Client: The target is CD209 antigen-like protein E from Ovalentaria: CDFFLFLELLCPTHWRYFKTKCYFVSTVKKNWTESRRACISEGADLVIINNHEEQSFVHGMLHKDQNAWIGLTDSLTEGVWMWVDKTPVTKSYWLPGQPNNYRGQDCGEMVQTDSGGKWNDDGCFSQQLWICEK

The starting nanobody, numbered sequentially along its chain, is: QVQLQESGGGLVQPGGSLRLSCSASGSISSFVALGWYRQALGKQRELVANITSKGKIYYIDSVKGRFTISRDNAKNMVYLQMNSLKPEDTAVYFCNAIRELEEDPVLDEPYWGQGTQVTVSS

Computed backbone of the complex, before any changes:
């Protein structure tokens, strides 16, 4: 349908359309806070993942050797993982044994495994690619 | 600068009801999220209920259908209506609020109350 093709053309250059939203993977690395600020400067935020379709699409945007920040952190309330929209995690895709919250101020990243994409917690100061959605 | 004060805790029998209140010293319309947490003796603090400024509401499974979070921006109050209380609801309940700075929304500031004890005993 022409309507759906038209919606895909509404995403800015280098952004990919999926289910009424636009997604962007950075080509440079930043810590979690600066990655979030970069998304916000584009009228977006770090990606939120609520279901398997979103998890699969976002993972599919990354190459096999790439990890990327997603909009997930426990830095506001230690041990309580929240998305950047301040909702708690419901459906999760953590690596086995994660999160392992050592000190607080941990942030979530998409990582690659033999069986697909999973989430890992990492110190929010680490330099990673990031994924925005808008 | 923002201070939160809980009230409404107490001793109640199983099946009873309590309404917790949280007053804020500043306007709660400026917060992006408000919530209630609880901490039982010897356990870690856990999220009980959360409401965002966009109206998204979350409850942990053990309280769904029994507890209701609400806010009254005009009175700067956040409430937790607790019905059908069970002994496992016994805990100190804490009010929580999160503010984003207007100039830099990545700078989230959490605020906590001092807690109010809820005891459910047969």

Consultant: Every structure and binding outcome here comes from computational prediction, and none is measured.

Client: The binder's Asp104, in CDR3, forms a salt bridge with the target's Arg37. Does binding go down after Asp104→Arg?

Consultant: Yes, predicted binding goes down. Arg104 only grazes Arg37, probably because an attractive charge pair has become two positive side chains. The starting design remains the current lead.

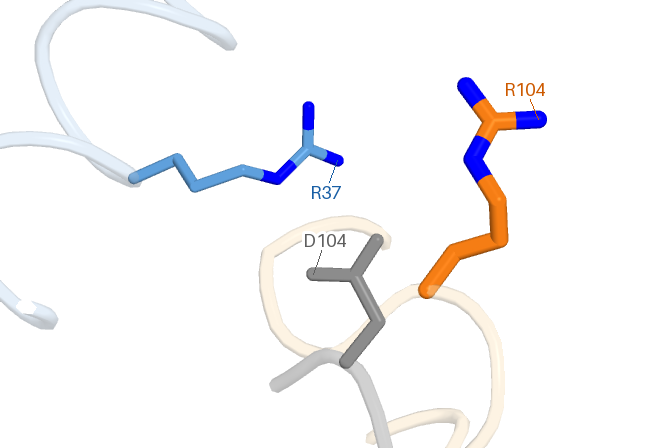
Asp104→Arg beside target Arg37, with the old side chain in gray, the new one in orange and the target residue in blue. Here and below, any dashes link polar atoms that lie close in one sampled model; the discussion ignores those that don't recur across predictions.

Client: Nearby, the binder's Val106 rests on the target's helical residues Thr33, Arg36 and Arg37. Is Val106→Arg better, worse or the same as the current lead?

Consultant: Worse, by prediction. The packing gives way to a positive charge close to Arg37. This arginine-bearing face of the target likely repels another arginine.

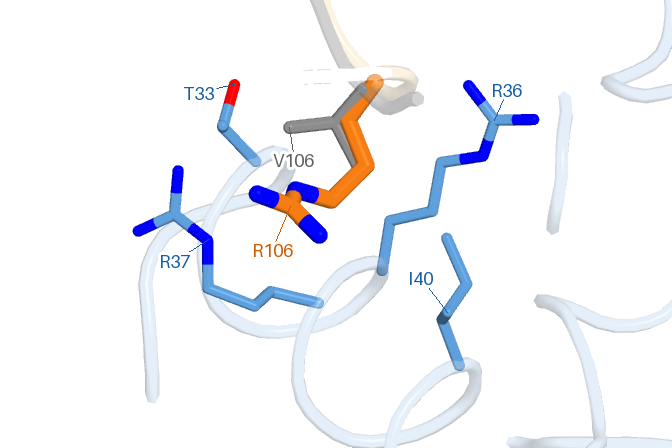
Val106→Arg with target Thr33, Arg36, Arg37 and Ile40.

Client: In CDR3, Glu100 brushes target Arg36, while Asp104 pairs with target Arg37. Tighter or looser binding after Glu100→Gly with Asp104→Leu?

Consultant: Much looser, as modelled. Gly100 has no stable contact, Leu104 hardly reaches Arg37, and the binder's Val106 also loses its packing on that arginine. Removing two acids near a basic patch plausibly explains it, though this design cannot apportion the blame.

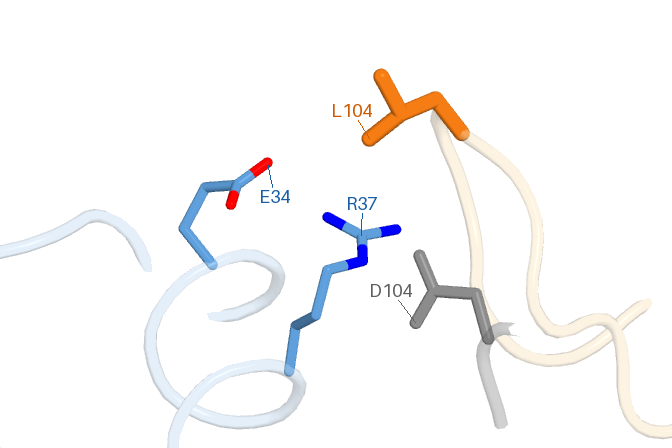
Asp104→Leu near target Glu34 and Arg37, with the old binder laid onto the new pose.

Client: Is the interaction likely to be reinforced by Glu100→Asn alone, given that glutamate's light touch on target Arg36?

Consultant: No, it is predicted to stay about as it is. Asn100 makes no lasting contact, and the binder's Thr52 slips off target Lys86. The charge at position 100 seems dispensable in this setting, and the current lead is unchanged.

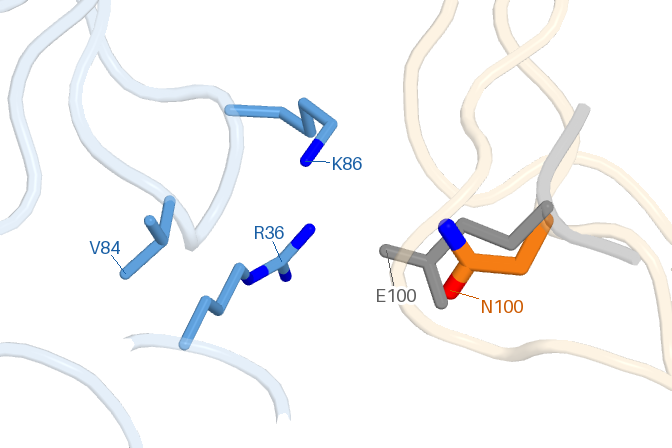
Glu100→Asn with target Arg36, Val84 and Lys86.

Client: Thr52, in CDR2, lies against Lys86 in a target loop. What happens to affinity with Thr52→Tyr?

Consultant: Predicted affinity falls sharply. Tyr52 hydrogen-bonds to the Lys86 backbone and packs against target Lys86 and Thr87. However, the binder's Asn50 loses its own bond to that backbone, and the binder's Lys56 loses both target Asp85 and Thr87. The large ring appears to gain contacts at its neighbours' expense.

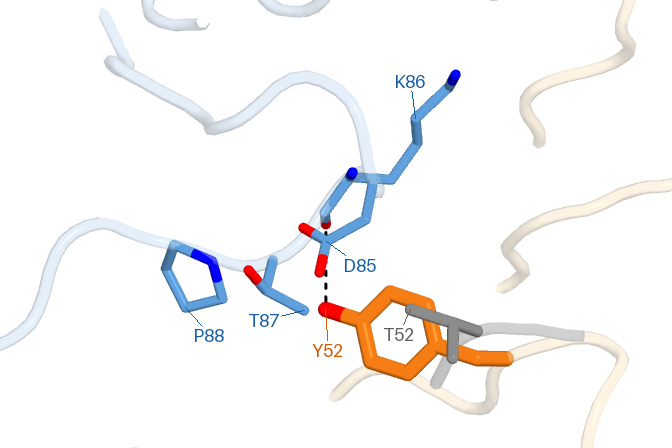
Thr52→Tyr with target Asp85, Lys86, Thr87 and Pro88.

Client: Asp108, in CDR3, forms salt bridges with target Arg36 and Lys86 and packs against target Leu76 and Lys86. Is complex formation favoured or disfavoured by Asp108→Ala?

Consultant: Neither; the prediction is about level, so the swap is not kept. Ala108 just brushes Leu76, and the binder's Thr52 loses Lys86. The binder's Glu100 now leans on that lysine, which may help offset the missing bridges.

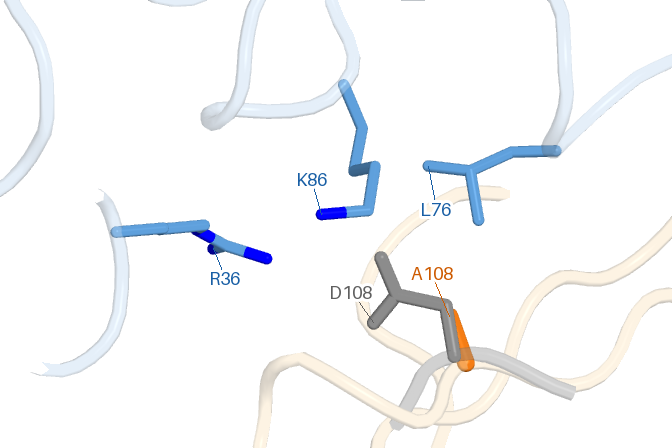
Asp108→Ala with target Arg36, Leu76 and Lys86.

Client: Lys56, in CDR2, pairs with target Asp85 and touches target Thr87. Does binding go down if Lys56→Glu is combined with Asp108→Gly, replacing the acid that bridges target Arg36 and Lys86?

Consultant: Yes, predicted binding goes down a long way. No reliable pose emerges, so the new contacts are unknown. Glu56 might repel Asp85 and glycine might loosen CDR3, but the effects cannot be separated.

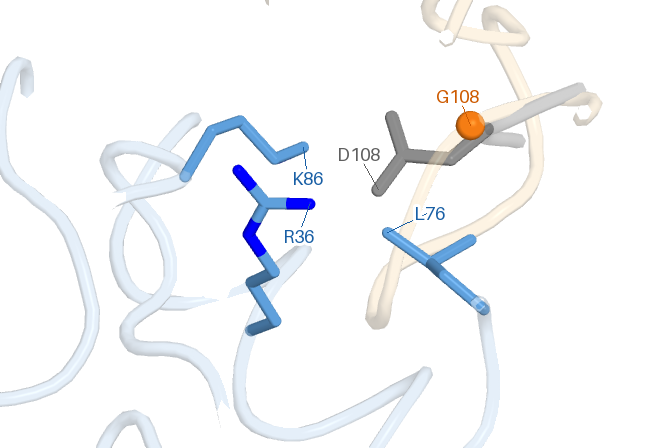
Asp108→Gly near target Arg36, Leu76 and Lys86, with the variant laid onto the earlier design's pose.

Client: Tyr58, in CDR2, sits against target Pro88 and Thr90, while Glu102, in CDR3, has no regular partner. Is Tyr58→Phe with Glu102→Tyr better, worse or the same?

Consultant: About the same in the prediction, and neither swap is retained. Phe58 keeps both contacts, and Tyr102 does not settle on the target. This suggests that the ring at position 58 matters more than its hydroxyl.

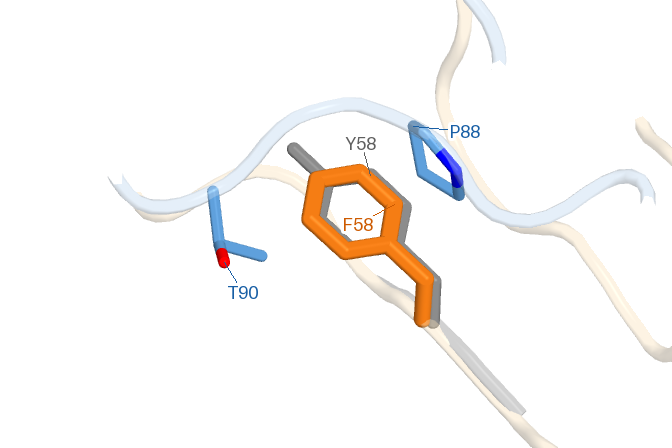
Tyr58→Phe with target Pro88 and Thr90.

Client: Tyr58→Arg replaces that ring over target Pro88 and Thr90, and Asp108→Tyr replaces the acid contacting target Arg36, Leu76 and Lys86. Tighter or looser with both?

Consultant: Far looser, by prediction, with no trustworthy pose to inspect. Losing the aromatic surface at 58 or crowding position 108 could each be responsible.

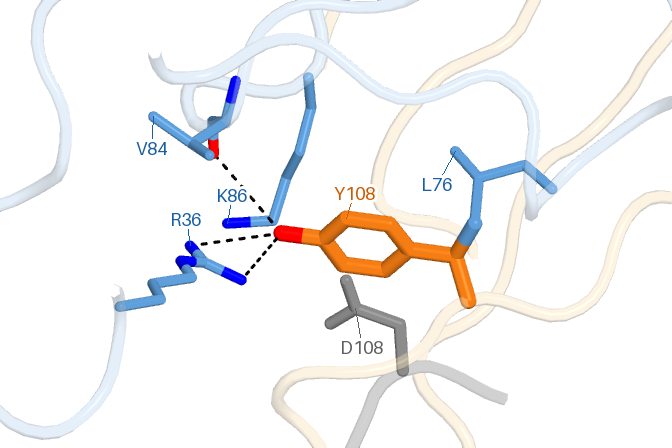
Asp108→Tyr with target Arg36, Leu76, Val84 and Lys86.

Client: Is the interaction likely to be reinforced by Tyr58→Trp alone, at that same contact with target Pro88 and Thr90?

Consultant: Yes, it is predicted to be reinforced, and this design becomes the current lead. Trp58 packs against Pro88 but no longer against Thr90. Proline rings sit well on aromatic faces, so the broader indole may give a better fit despite touching less of the loop.

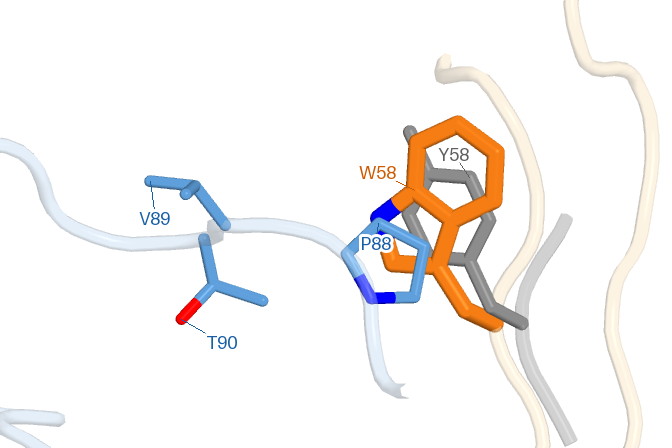
Tyr58→Trp with target Pro88, Val89 and Thr90.

Client: In the current lead's CDR3, Leu107 has no persistent contact, while Asp108 touches target Leu76 and bridges to target Lys86. What happens to affinity with Leu107→Val and Asp108→Ala?

Consultant: Computed affinity rises, and both swaps join Trp58 in the current lead. Val107 still has no steady partner, and Ala108 keeps the Leu76 contact without the salt bridge. A methyl group may suit leucine better than a carboxylate does, but the contacts do not really explain the gain. Asp108→Ala alone is neutral in the starting design, so neither swap can take sole credit.

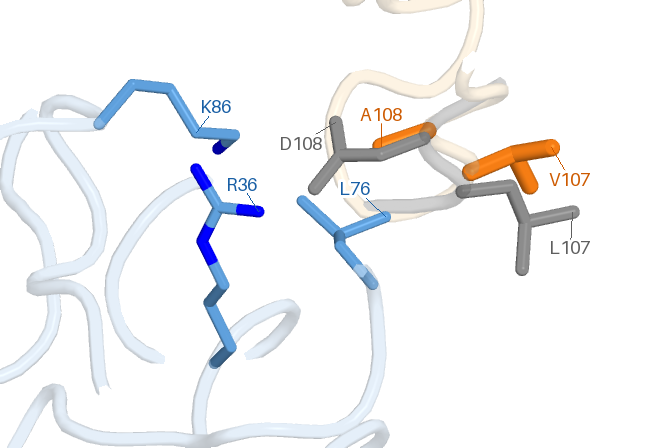
Leu107→Val and Asp108→Ala with target Arg36, Leu76 and Lys86.

Client: The binder's Val106 still rests on target Thr33, Arg36 and Arg37. Is complex formation favoured or disfavoured by Val106→Gly?

Consultant: Disfavoured, as modelled. Gly106 only skims those residues and target Ile40. The binder's Pro105 gains packing on Ile40 but loses its backbone hydrogen bond to Arg36, and the binder's Asn50 leaves target Pro88. Glycine probably offers too little surface and too much flexibility.

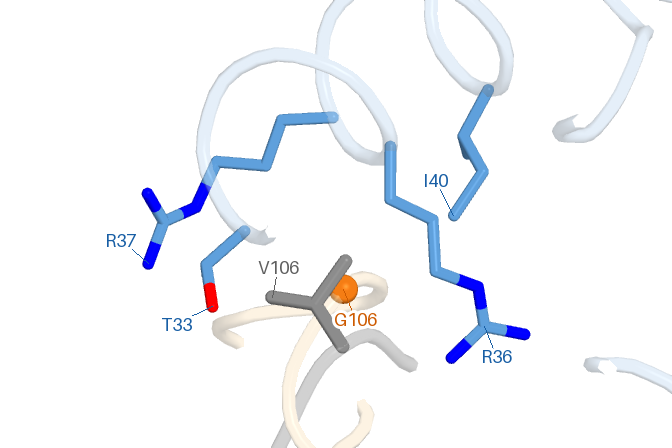
Val106→Gly with target Thr33, Arg36, Arg37 and Ile40.

Client: The binder's Trp58 lies on target Pro88. Is Trp58→Leu better, worse or the same as the current lead?

Consultant: Far worse, by prediction. Leu58 touches target Thr87, Pro88 and Thr90, and the binder's Ile98 and Pro110 pick up target Met82 and Leu76, respectively. Yet framework Tyr37 and Leu47 lose packing on target Thr77 and Val80, and the binder's Pro105 loses its bond to target Arg36. An aromatic ring here may seat the whole binder in a way leucine cannot.

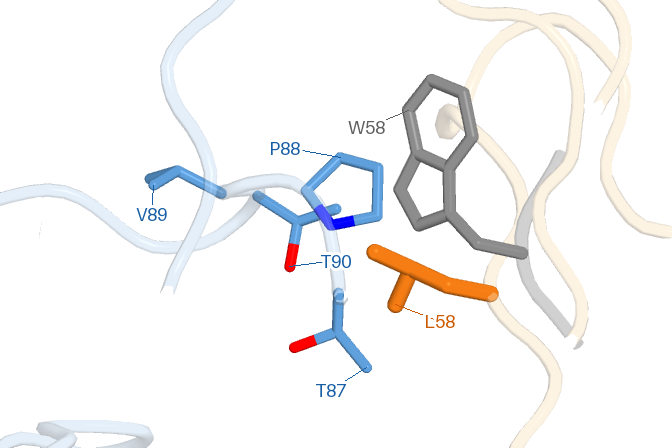
Trp58→Leu with target Thr87, Pro88, Val89 and Thr90.

Client: The binder's Asp104 retains its salt bridge to target Arg37. Tighter or looser after Asp104→Leu by itself?

Consultant: Much looser is the prediction, and no dependable pose forms. Leucine cannot supply a countercharge. Since arginine also does poorly here, the acid is probably an important anchor.

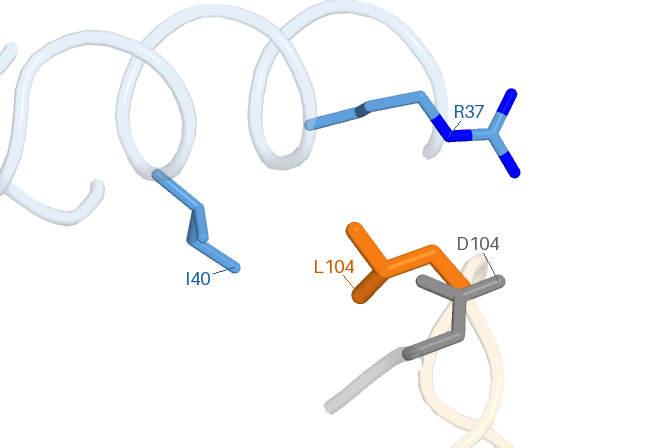
Asp104→Leu with target Arg37 and Ile40.

Client: Is the interaction likely to be reinforced by Val106→Ala, where the valine meets target Thr33, Arg36 and Arg37?

Consultant: Yes, the model has it reinforced, and Ala106 enters the current lead. It packs against both arginines and hydrogen-bonds to Arg36 through its backbone. The binder's Thr52 and Pro110 gain target Lys86 and Leu76, respectively, while its Asn50 loses target Pro88. Alanine may let the loop approach more closely than valine, without glycine's floppiness or arginine's repulsion.

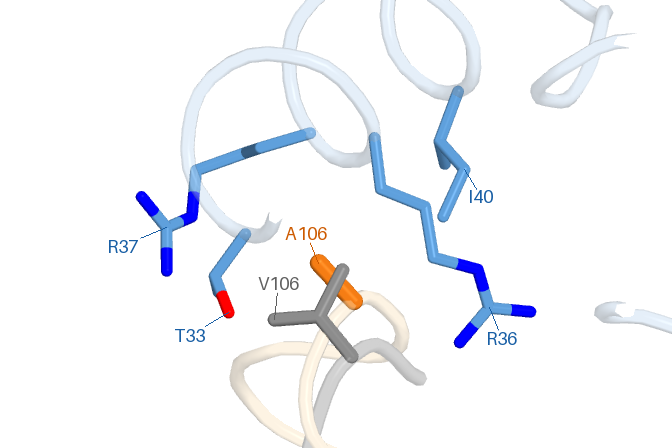
Val106→Ala with target Thr33, Arg36, Arg37 and Ile40.

Client: With the binder's Thr52 back against target Lys86, what happens to affinity with Thr52→Ile?

Consultant: Expected affinity falls. Ile52 keeps the Lys86 contact, and the binder's Asp104 adds packing on target Arg37. But the binder loses Tyr37's hydrogen bond to target Thr77, Leu47's contact with target Val80 and Lys56's bridge to target Asp85. Tyrosine at 52 costs that same bridge, suggesting that larger side chains disturb the fit.

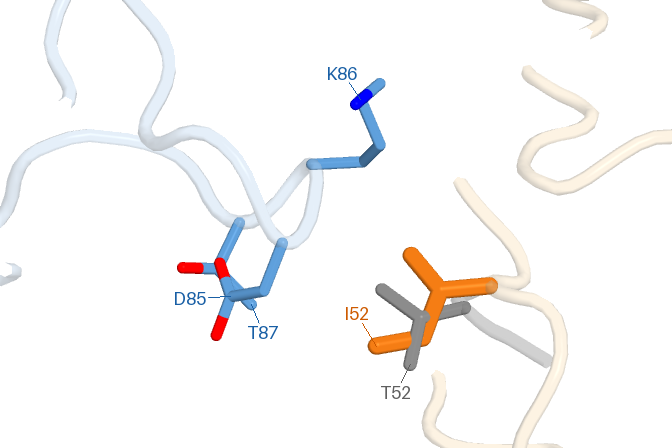
Thr52→Ile with target Asp85, Lys86 and Thr87.

Client: In the current lead, Glu100 forms salt bridges with target Arg36 and Lys86. Is complex formation favoured or disfavoured by Glu100→Gln?

Consultant: Strongly disfavoured, in the prediction. Gln100 is similar in size but uncharged, and makes only glancing contact with Arg36. Losing this charge through Glu100→Asn matters little in the starting design, where Asp108 bridges the same target pair. With Asp108 gone, Glu100 seems to have inherited its role.

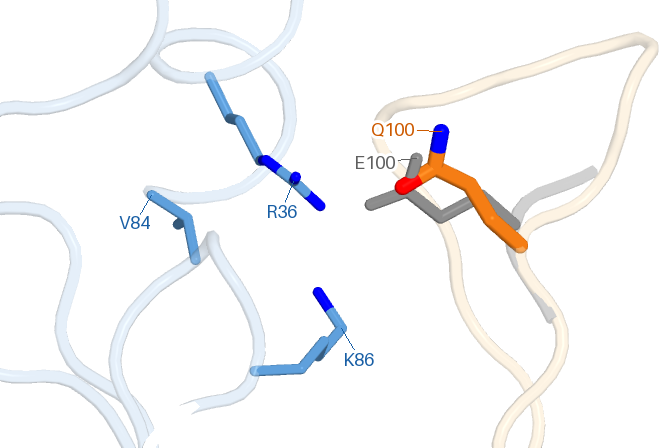
Glu100→Gln with target Arg36, Val84 and Lys86.

Client: Which design comes out best overall?

Consultant: The one carrying Tyr58→Trp, Val106→Ala, Leu107→Val and Asp108→Ala. It is predicted to bind far better than the start, with a confidently modelled interface. Its sequence is: QVQLQESGGGLVQPGGSLRLSCSASGSISSFVALGWYRQALGKQRELVANITSKGKIWYIDSVKGRFTISRDNAKNMVYLQMNSLKPEDTAVYFCNAIRELEEDPAVAEPYWGQGTQVTVSS

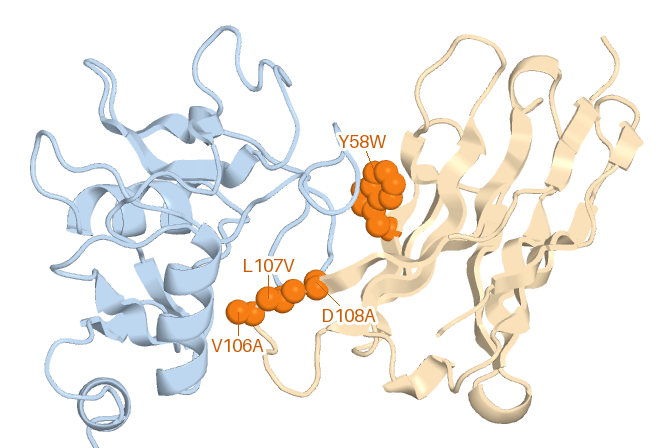
The whole final complex, with the target in pale blue, the binder in pale orange and the side chains that differ from the start as orange spheres.

Client: So what does this target want from a binder?

Consultant: The predictions favour acids in CDR3 facing the target's basic residues: Asp104 for Arg37, and Glu100 for Arg36 and Lys86, at least once position 108 is neutral. Alanine suits binder position 106, where its backbone and that of Pro105 can bond to target Arg36. Ala108 against target Leu76 is favoured in combination with the binder's Val107.

Along the target's loops, they favour an aromatic residue at binder position 58, best of all tryptophan, over target Pro88. A small threonine at 52 appears to leave the binder's Asn50 free to bond to the target's Lys86 backbone, and its Lys56 to pair with target Asp85. Framework Tyr37, Leu47 and Trp112 cover target Thr77, Val80 and Pro88 between them, and the binder's Val32, Ala33 and Ile98 surround target Lys86, though no swap tests these positions.

The predictions argue against removing the acid at 104, neutralising Glu100 once Asp108 is gone, arginine or glycine at 106, leucine at 58, and bulkier residues at 52. They also favour judging a swap across the whole interface, since a side chain can gain contacts of its own while costing more useful ones elsewhere.